# Reading the interface between a minibinder and a HutD family protein

An arginine, long and positively charged, stands among the largely hydrophobic strand residues of this site on a HutD family protein from Micrococcaceae. Its designed partner is a 63-residue minibinder.

Target sequence: MLIIPFASLKPQPWRNAGGTTREIAAGGNADTPDWRLSIADLDQAGSFSAFPGLERTFMLIEGEVVELTVDGEVRRLERFRPLRFDGGSAVSCALPTGPCRALNIMVRKDAAGAGILVAELSKKQPLALAEGQFAVLLQGKAEASDGSGTQQLDVFDTVAGAASGPAQEHGVEIAGRGFAALISVFAQAHPED

Starting binder sequence: PVDIYEFTIEELARIVEEGSEEAARRIVEGLIAEGYTREDAEAFVASLLKQAAIMVRRRRARQ

Folding the sequences together gives this model.
Amino acid sequence: MLIIPFASLKPQPWRNAGGTTREIAAGGNADTPDWRLSIADLDQAGSFSAFPGLERTFMLIEGEVVELTVDGEVRRLERFRPLRFDGGSAVSCALPTGPCRALNIMVRKDAAGAGILVAELSKKQPLALAEGQFAVLLQGKAEASDGSGTQQLDVFDTVAGAASGPAQEHGVEIAGRGFAALISVFAQAHPED
Amino acid sequence: PVDIYEFTIEELARIVEEGSEEAARRIVEGLIAEGYTREDAEAFVASLLKQAAIMVRRRRARQ
């Protein structure tokens, strides 16, 4: 069972000093990943870097409101509502309620796809995580488990799913009360490519 | 429109158990409205339904 503690992630300052980014996971080529999952702290209003060729999904996870201007069009975002946009867009942010934190998944358009959904956790129905899935604890108290053990999660910890065999009765599961971001990453499987 | 951040684990399990194609289609359309392509929205919903099916199977095995 793979748990990526938020406290273990290394903040990397932005060039414009407007925030920091912590990479949670990435896949594909080591030099140019096909996808990247990260948490950003937005400390000051300012612009985001552009990433041509990537598709970006941005979701506020701490704070009340972020206003993004994407190619001149203002979008007002509240917590737990993802916004998908072209990574090559000109993006700036305003922080009308002060500093915020956001979850990001970026994918190379022709190599991968991804999605983010916020799920309410349950003690009675554990959330299963398969290969290519991640859960980030957003609020509340939760435990991750597999056939070998159970571990309590702190807020913003990430649990990575794993492949299960046909007879596997115990895969990676999350149970508790609160909310988690469920992230799926799926390859663009195209045999003719 | 369905607000996808209010979606619960129990609702996903119900969609699997009841085989509600209409409910799955509504989630796809909601994702498209949030900026997903149809291809990505369908792939994401398919991954969620497979996950829910695993959860339903494991729940039944515990009984």
């Amino acid at each position: 069972m793979l748990i990526i503690p938020f406290a273990s992630l290394k903040p990397q300052p932005w060039r414009n000093a407007g925030g920091t980014t912590r990479e949670i996971a990435a896949g594909g080529n080591a030099d140019t990943p096909d996808w990247r999952l990260s948490i950003a702290d937005l400390d000051q209003a300012g612009s985001f870097s552009a990433f041509p060729g990537l598709e970006r999904t941005f979701m506020l996870i701490e704070g009340e409101v972020v206003e993004l201007t994407v190619d001149g069009e203002v979008r007002r975002l509240e917590r737990f509502r993802p916004l998908r946009f072209d990574g090559g867009s000109a993006v700036s942010c305003a922080l009308p309620t002060g500093p915020c934190r956001a979850l990001n998944i970026m994918v190379r358009k022709d190599a991968a796809g991804a999605g983010i959904l916020v799920a309410e956790l349950s003690k009675k129905q554990p959330l299963a995580l398969a290969e290519g899935q991640f859960a980030v604890l957003l609020q509340g108290k939760a435990e991750a488990s597999d056939g070998s053990g159970t571990q309590q999660l702190d807020v913003f910890d990430t649990v990575a799913g794993a492949a299960s065999g046909p007879a596997q009765e115990h895969g990676v599961e999350i149970a508790g009360r609160g909310f988690a971001a469920l992230i799926s990453v799926f390859a663009q499987a195209h045999p003719e490519d | 429109p369905v607000d996808i951040y209010e979606f619960t684990i129990e609702e996903l399990a119900r969609i699997v158990e009841e085989g509600s194609e209409e409910a799955a289609r509504r989630i796809v359309e909601g994702l498209i409205a949030e900026g997903y392509t149809r291809e990505d929205a369908e792939a994401f919903v398919a991954s969620l339904l497979k996950q829910a099916a695993i959860m339903v199977r494991r729940r039944r095995a515990r009984q």

All structures and effects here come from computation, not experiment. Each candidate swaps binder residues in the parent sequence, meaning the best design so far.

## 1. Tyr5→Asn + Glu39→Gln

Is Tyr5→Asn + Glu39→Gln predicted to outperform the parent sequence?

Prediction: Yes, it does better, and both swaps carry forward. In a binder loop, Tyr5 only grazes target Phe80 and Val118, whereas Asn5 rests against target Arg81. On helix 3, Glu39 has no lasting partner, while Gln39 brushes target Gln188. Neither swap can be credited alone.

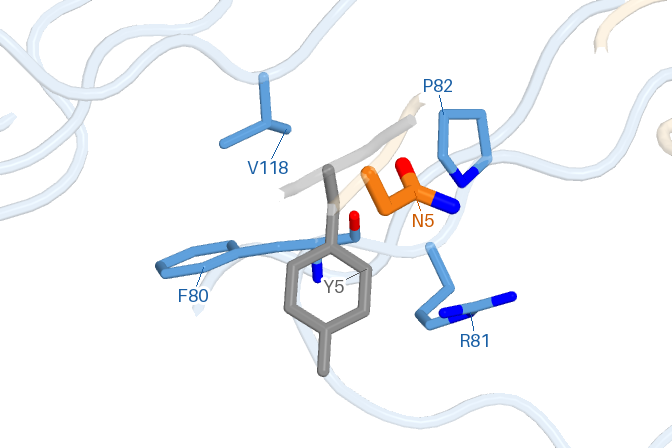
Tyr5→Asn, with the old side chain gray, the new one orange, and target Phe80, Arg81, Pro82 and Val118 blue. Each close-up shows one of several predicted models, with close polar atoms joined by dashes; the discussion ignores those that don't recur across predictions.

## 2. Ile9→Trp + Arg62→Gln

How would you characterise the modelled effect of Ile9→Trp + Arg62→Gln?

Prediction: Unfavourable, so the parent stays. On helix 1, Trp9 keeps isoleucine's contact with target Leu127 and adds Ala119 and Leu182, but binder Phe7 and Leu48 lose packing. On helix 3, Gln62 forfeits a salt bridge to target Glu173. Crowding, the missing charge or both may be responsible.

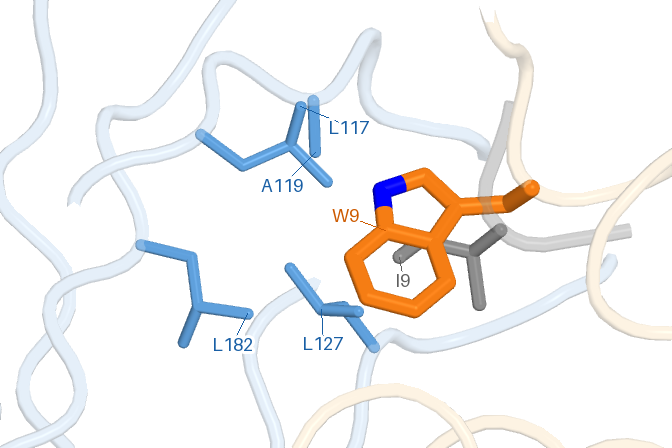
Ile9→Trp beside target Leu117, Ala119, Leu127 and Leu182.

## 3. Tyr36→Ser + Lys50→Arg

What impact does Tyr36→Ser + Lys50→Arg have on predicted binding strength?

Prediction: It falls sharply, and the binder cannot be placed reliably. In the parent, loop residue Tyr36 lies against target Arg84 and Gly115 and hydrogen-bonds to the Ile116 backbone, while Lys50 on helix 3 has no stable contact. Losing the ring is the likelier cause, though the swaps are not separated.

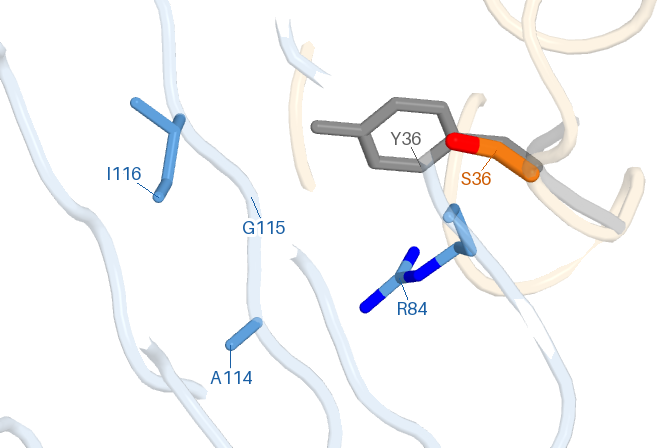
Tyr36→Ser laid onto the parent's pose, with target Arg84, Gly115 and Ile116.

## 4. Asn5→Trp

If you were ordering Asn5→Trp, should you expect better or worse binding?

Prediction: Far worse, with no dependable bound arrangement. Asn5 fits against target Arg81, and tryptophan's double ring may be too bulky for a spot that accommodates asparagine or tyrosine.

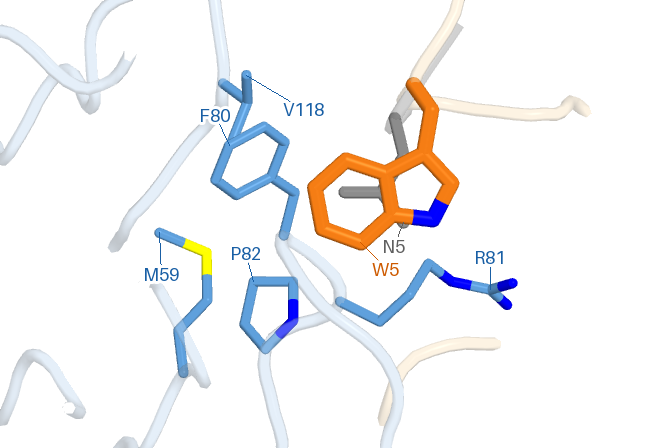
Asn5→Trp near target Phe80, Arg81, Pro82 and Val118.

## 5. Tyr36→Trp

How does Tyr36→Trp stack up against the parent sequence on computed binding?

Prediction: Ahead of it, becoming the new parent. Trp36 still leans on target Arg84 but gives up the Gly115 contact and the Ile116 hydrogen bond. A broader aromatic face may suit arginine's flat, charged end. Contacts also shift elsewhere: binder Ile54 gains target Ala128, while binder Asn5 and Glu34 release target Arg81.

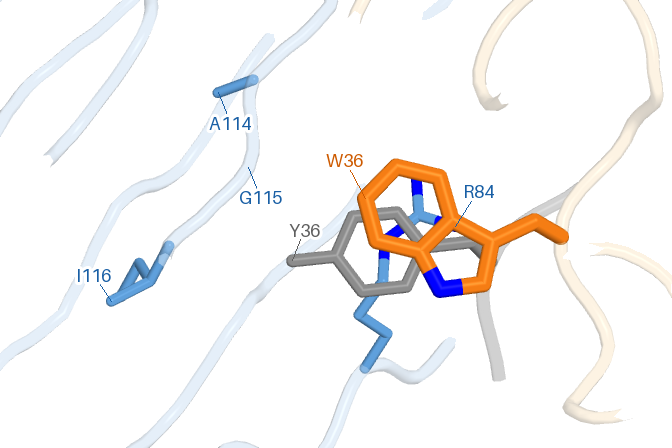
Tyr36→Trp with target Arg84, Ala114, Gly115 and Ile116.

## 6. Pro1→Val + Gln39→Met

Would Pro1→Val + Gln39→Met be expected to hurt binding?

Prediction: No, there is likely no real effect, and the parent stays. At the binder's tip, Val1 loses proline's faint contact with target Phe179. Met39 only skims target Gln188 and Ala189, whereas Gln39 packs against Gln188 and bonds to it through the backbone. These contacts appear dispensable.

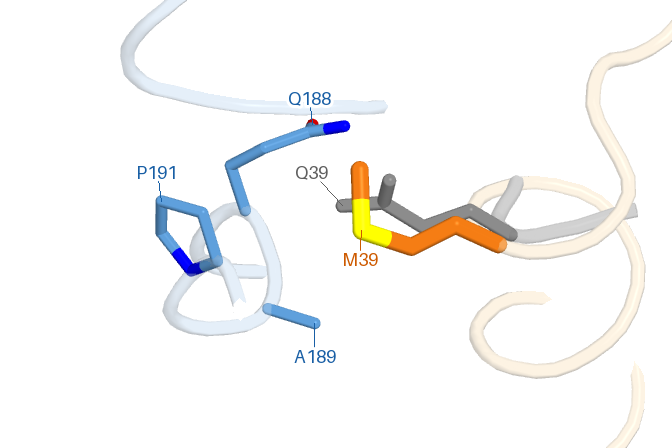
Gln39→Met beside target Gln188, Ala189 and Pro191.

## 7. Ile9→His

Is it fair to say that Ile9→His beats the parent sequence in modelled binding?

Prediction: No, it underperforms. Both side chains meet target Leu127, but polar histidine is probably a poorer match for leucine. Elsewhere, binder Asp3 gains a salt bridge to target Arg81, and binder Gln51 loses its hydrogen bond to target Gln133.

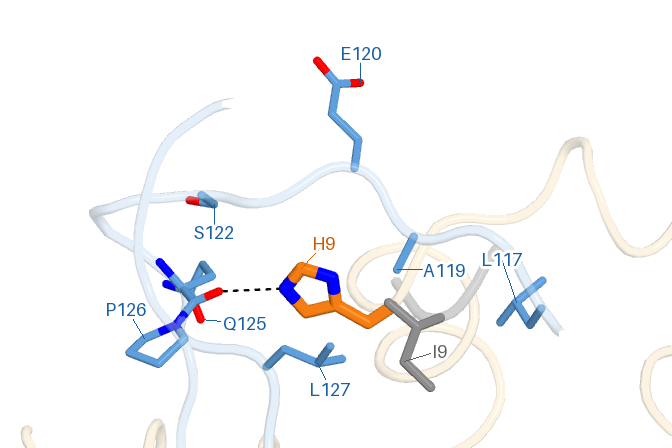
Ile9→His among target Leu117, Ala119, Glu120 and Leu127.

## 8. Phe44→Arg

How would you describe the computed effect of Phe44→Arg?

Prediction: Strongly unfavourable, leaving no trustworthy model of the complex. From helix 3, Phe44 covers target Gly115, Ile116, Ser184 and Phe186. Arginine would presumably bury an unpaired charge against this uncharged strand surface.

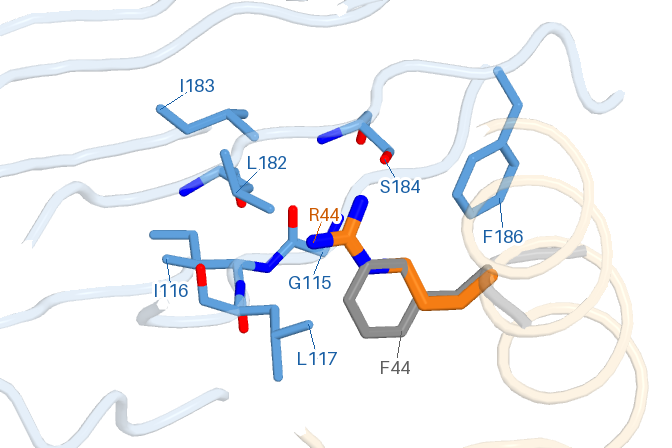
Phe44→Arg laid onto the parent's pose, with target Gly115, Ile116, Ser184 and Phe186.

## 9. Ala43→Gly

What does Ala43→Gly do to predicted binding strength?

Prediction: Strength increases, and the swap is kept. Ala43 on helix 3 presses against target Phe186, which glycine hardly reaches. The contacts do not explain the gain, although removing the methyl group might let the helix settle more comfortably.

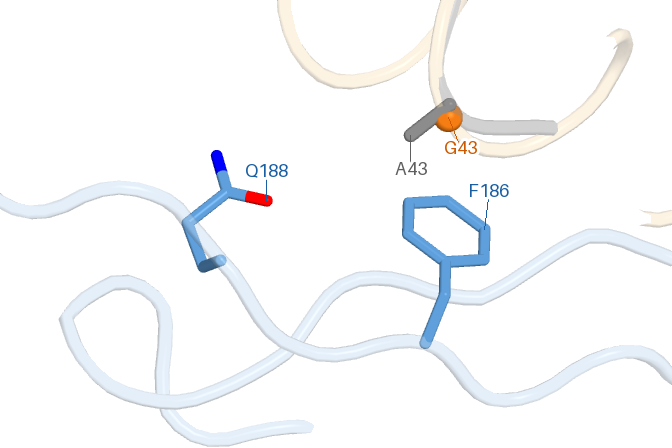
Ala43→Gly beside target Phe186 and Gln188.

## 10. Phe7→Val + Gln51→Asn

Before ordering Phe7→Val + Gln51→Asn, would you expect better or worse binding?

Prediction: Neither; it is about the same, and the parent stays. Loop residue Val7 touches target Leu117 more lightly than Phe7 does, while binder Ile4 and Ile9 pick up that leucine. On helix 3, the shorter Asn51 keeps hydrogen bonds to target Gln133 and the Ala128 backbone but loses glutamine's packing against both.

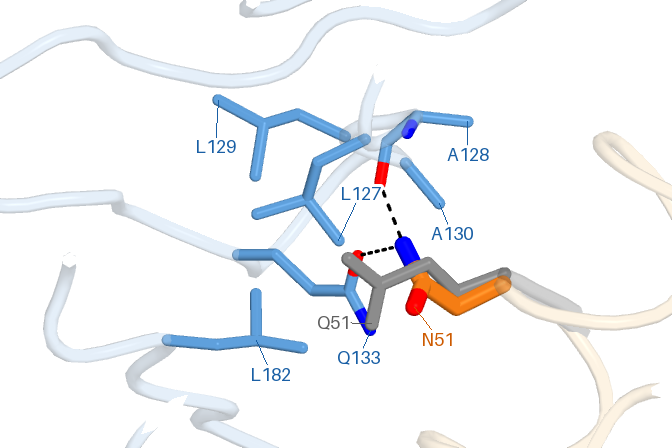
Gln51→Asn with target Leu127, Ala128, Gln133 and Leu182.

## 11. Trp36→Asp

Where does Trp36→Asp stand against the parent sequence on modelled binding?

Prediction: Far behind, with no convincing placement on the target. Aspartate could in principle pair with target Arg84, yet a small acid apparently cannot replace the broad ring lying against it.

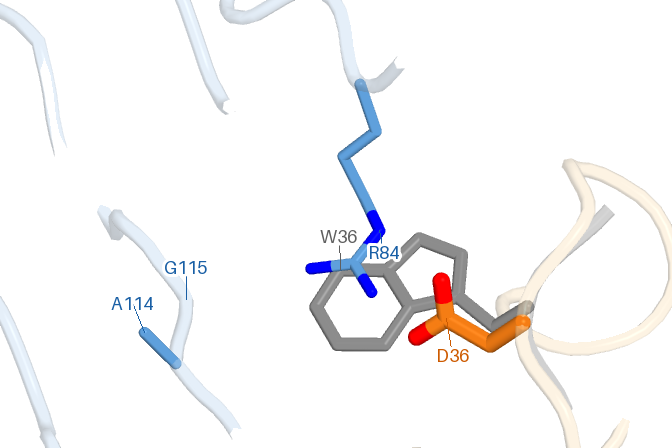
Trp36→Asp laid onto the parent's pose, with target Arg84, Ala114 and Gly115.

## 12. Ile9→Glu

Would Ile9→Glu weaken the binder's predicted hold?

Prediction: Yes, it is expected to hurt. Isoleucine's packing against target Leu127 gives way to glancing contacts with Ala119, Glu120 and Leu127. Glutamate probably suits neither the hydrophobic patch nor the neighbouring acid.

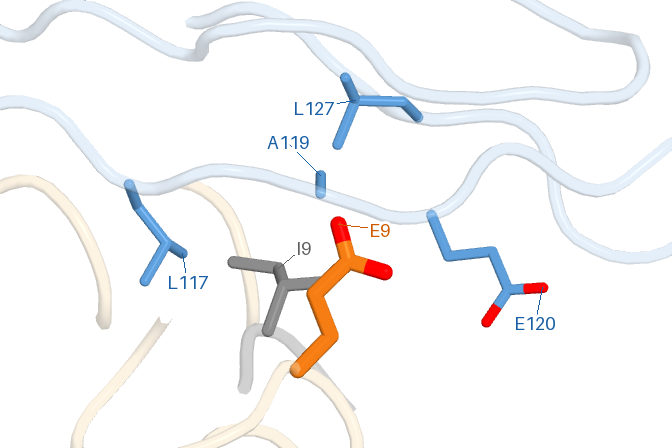
Ile9→Glu near target Leu117, Ala119, Glu120 and Leu127.

## 13. Ile54→Glu

Is Ile54→Glu predicted to bind better than the parent sequence?

Prediction: No, it does worse. Either side chain reaches target Ala128 from helix 3, but a carboxylate is plausibly a poor partner for alanine's methyl group. Binder Ile4, Asn5 and Phe7 also lose packing, suggesting a wider shift.

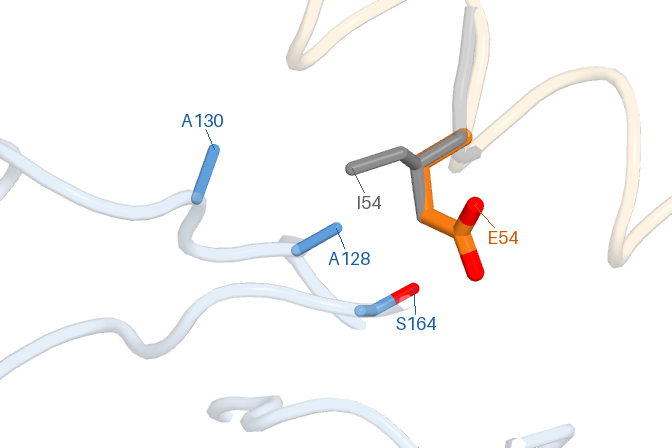
Ile54→Glu with target Ala128, Ala130 and Ser164.

## 14. Phe44→Tyr

How would you characterise the effect of Phe44→Tyr on computed binding?

Prediction: Neutral, so Phe44 stays. Tyrosine still covers target Gly115, Ser184 and Phe186, and trades packing against Ile116 and Leu117 for a hydrogen bond to the Ile116 backbone. Binder Ser47 loses its bonds to target Gln133 and Ser184, so gains and losses may cancel.

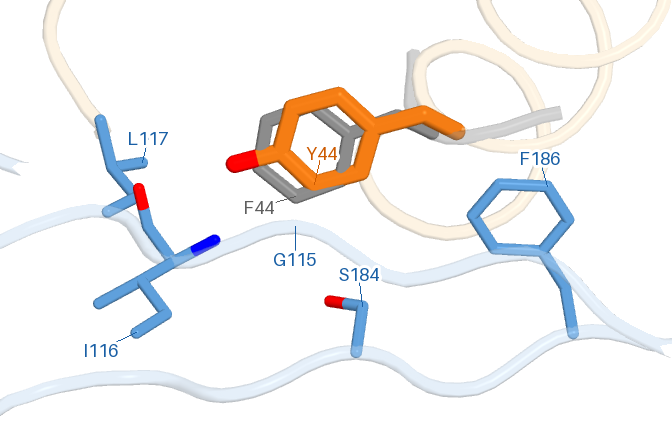
Phe44→Tyr among target Gly115, Ile116, Leu117, Ser184 and Phe186.

## 15. Asp40→Phe + Gly43→Ile

What is the impact of Asp40→Phe + Gly43→Ile on expected binding strength?

Prediction: It drops steeply, and no reliable bound structure emerges. In the parent's helix 3, Asp40 forms a salt bridge with target Arg84 and a hydrogen bond with Gln188, while Gly43 just meets target Phe186. Lost polar pairing, added bulk or both could explain the drop.

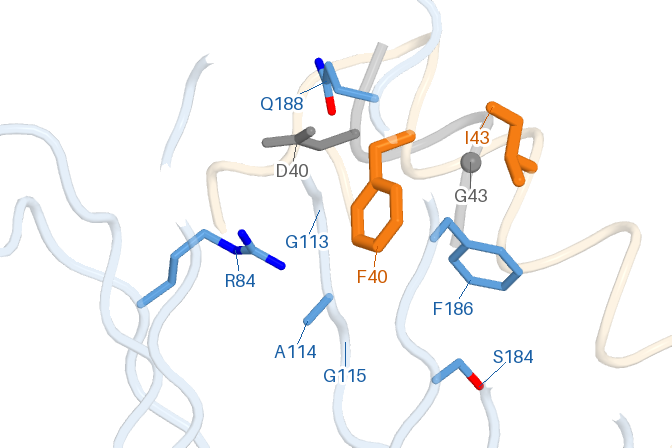
Asp40→Phe + Gly43→Ile with target Arg84, Phe186 and Gln188.

## 16. Phe7→Val

If you ordered Phe7→Val alone, should you expect better or worse binding?

Prediction: Better, and the swap is kept. Valine retains the packing against target Leu117, and its smaller size may let neighbours settle: binder Ile4, Asn5 and Ile9 gain target Leu117, Arg81 and Ala119, respectively. Some contacts lapse, including binder Gln51's hydrogen bond to target Gln133. Candidate 10 shares this parent, which suggests that Gln51→Asn cancels the benefit there.

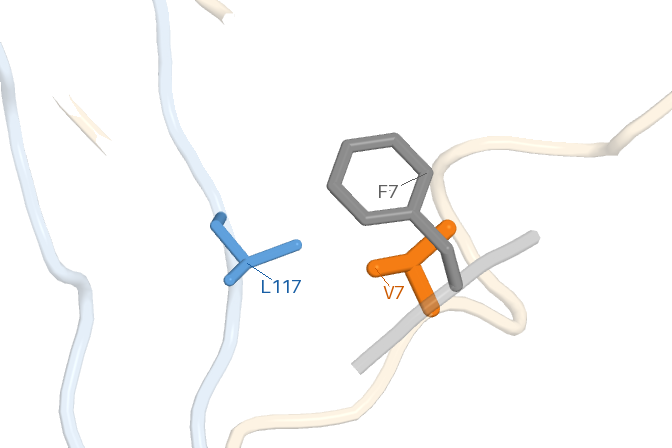
Phe7→Val beside target Leu117.

## What the target wants

Candidate 16 is the best overall, with predicted binding far better than the start. It carries Tyr5→Asn + Phe7→Val + Tyr36→Trp + Glu39→Gln + Ala43→Gly.

Final binder sequence: PVDINEVTIEELARIVEEGSEEAARRIVEGLIAEGWTRQDAEGFVASLLKQAAIMVRRRRARQ

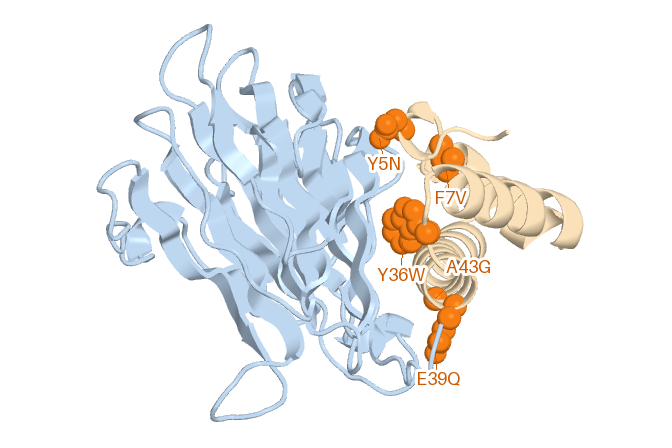
The whole complex, with the target pale blue, the binder pale orange and side chains that differ from the start as orange spheres.

The predictions favor two aromatic anchors on the binder: tryptophan at 36 against target Arg84, and phenylalanine or tyrosine at 44 over target Gly115, Ser184 and Phe186. They also favor branched hydrophobic side chains at 7, 9 and 54, facing target Leu117, Leu127 and Ala128, along with glycine at 43 and probably glutamine at 51. Modelled salt bridges join binder Asp40 to target Arg84, and binder Arg58 and Arg62 to target Glu173, though no single swap establishes their worth.

The predictions disfavor small polar residues at 36, arginine at 44, histidine or glutamate at 9, glutamate at 54 and tryptophan at 5. Bulky replacements at 40 and 43 together are also best avoided.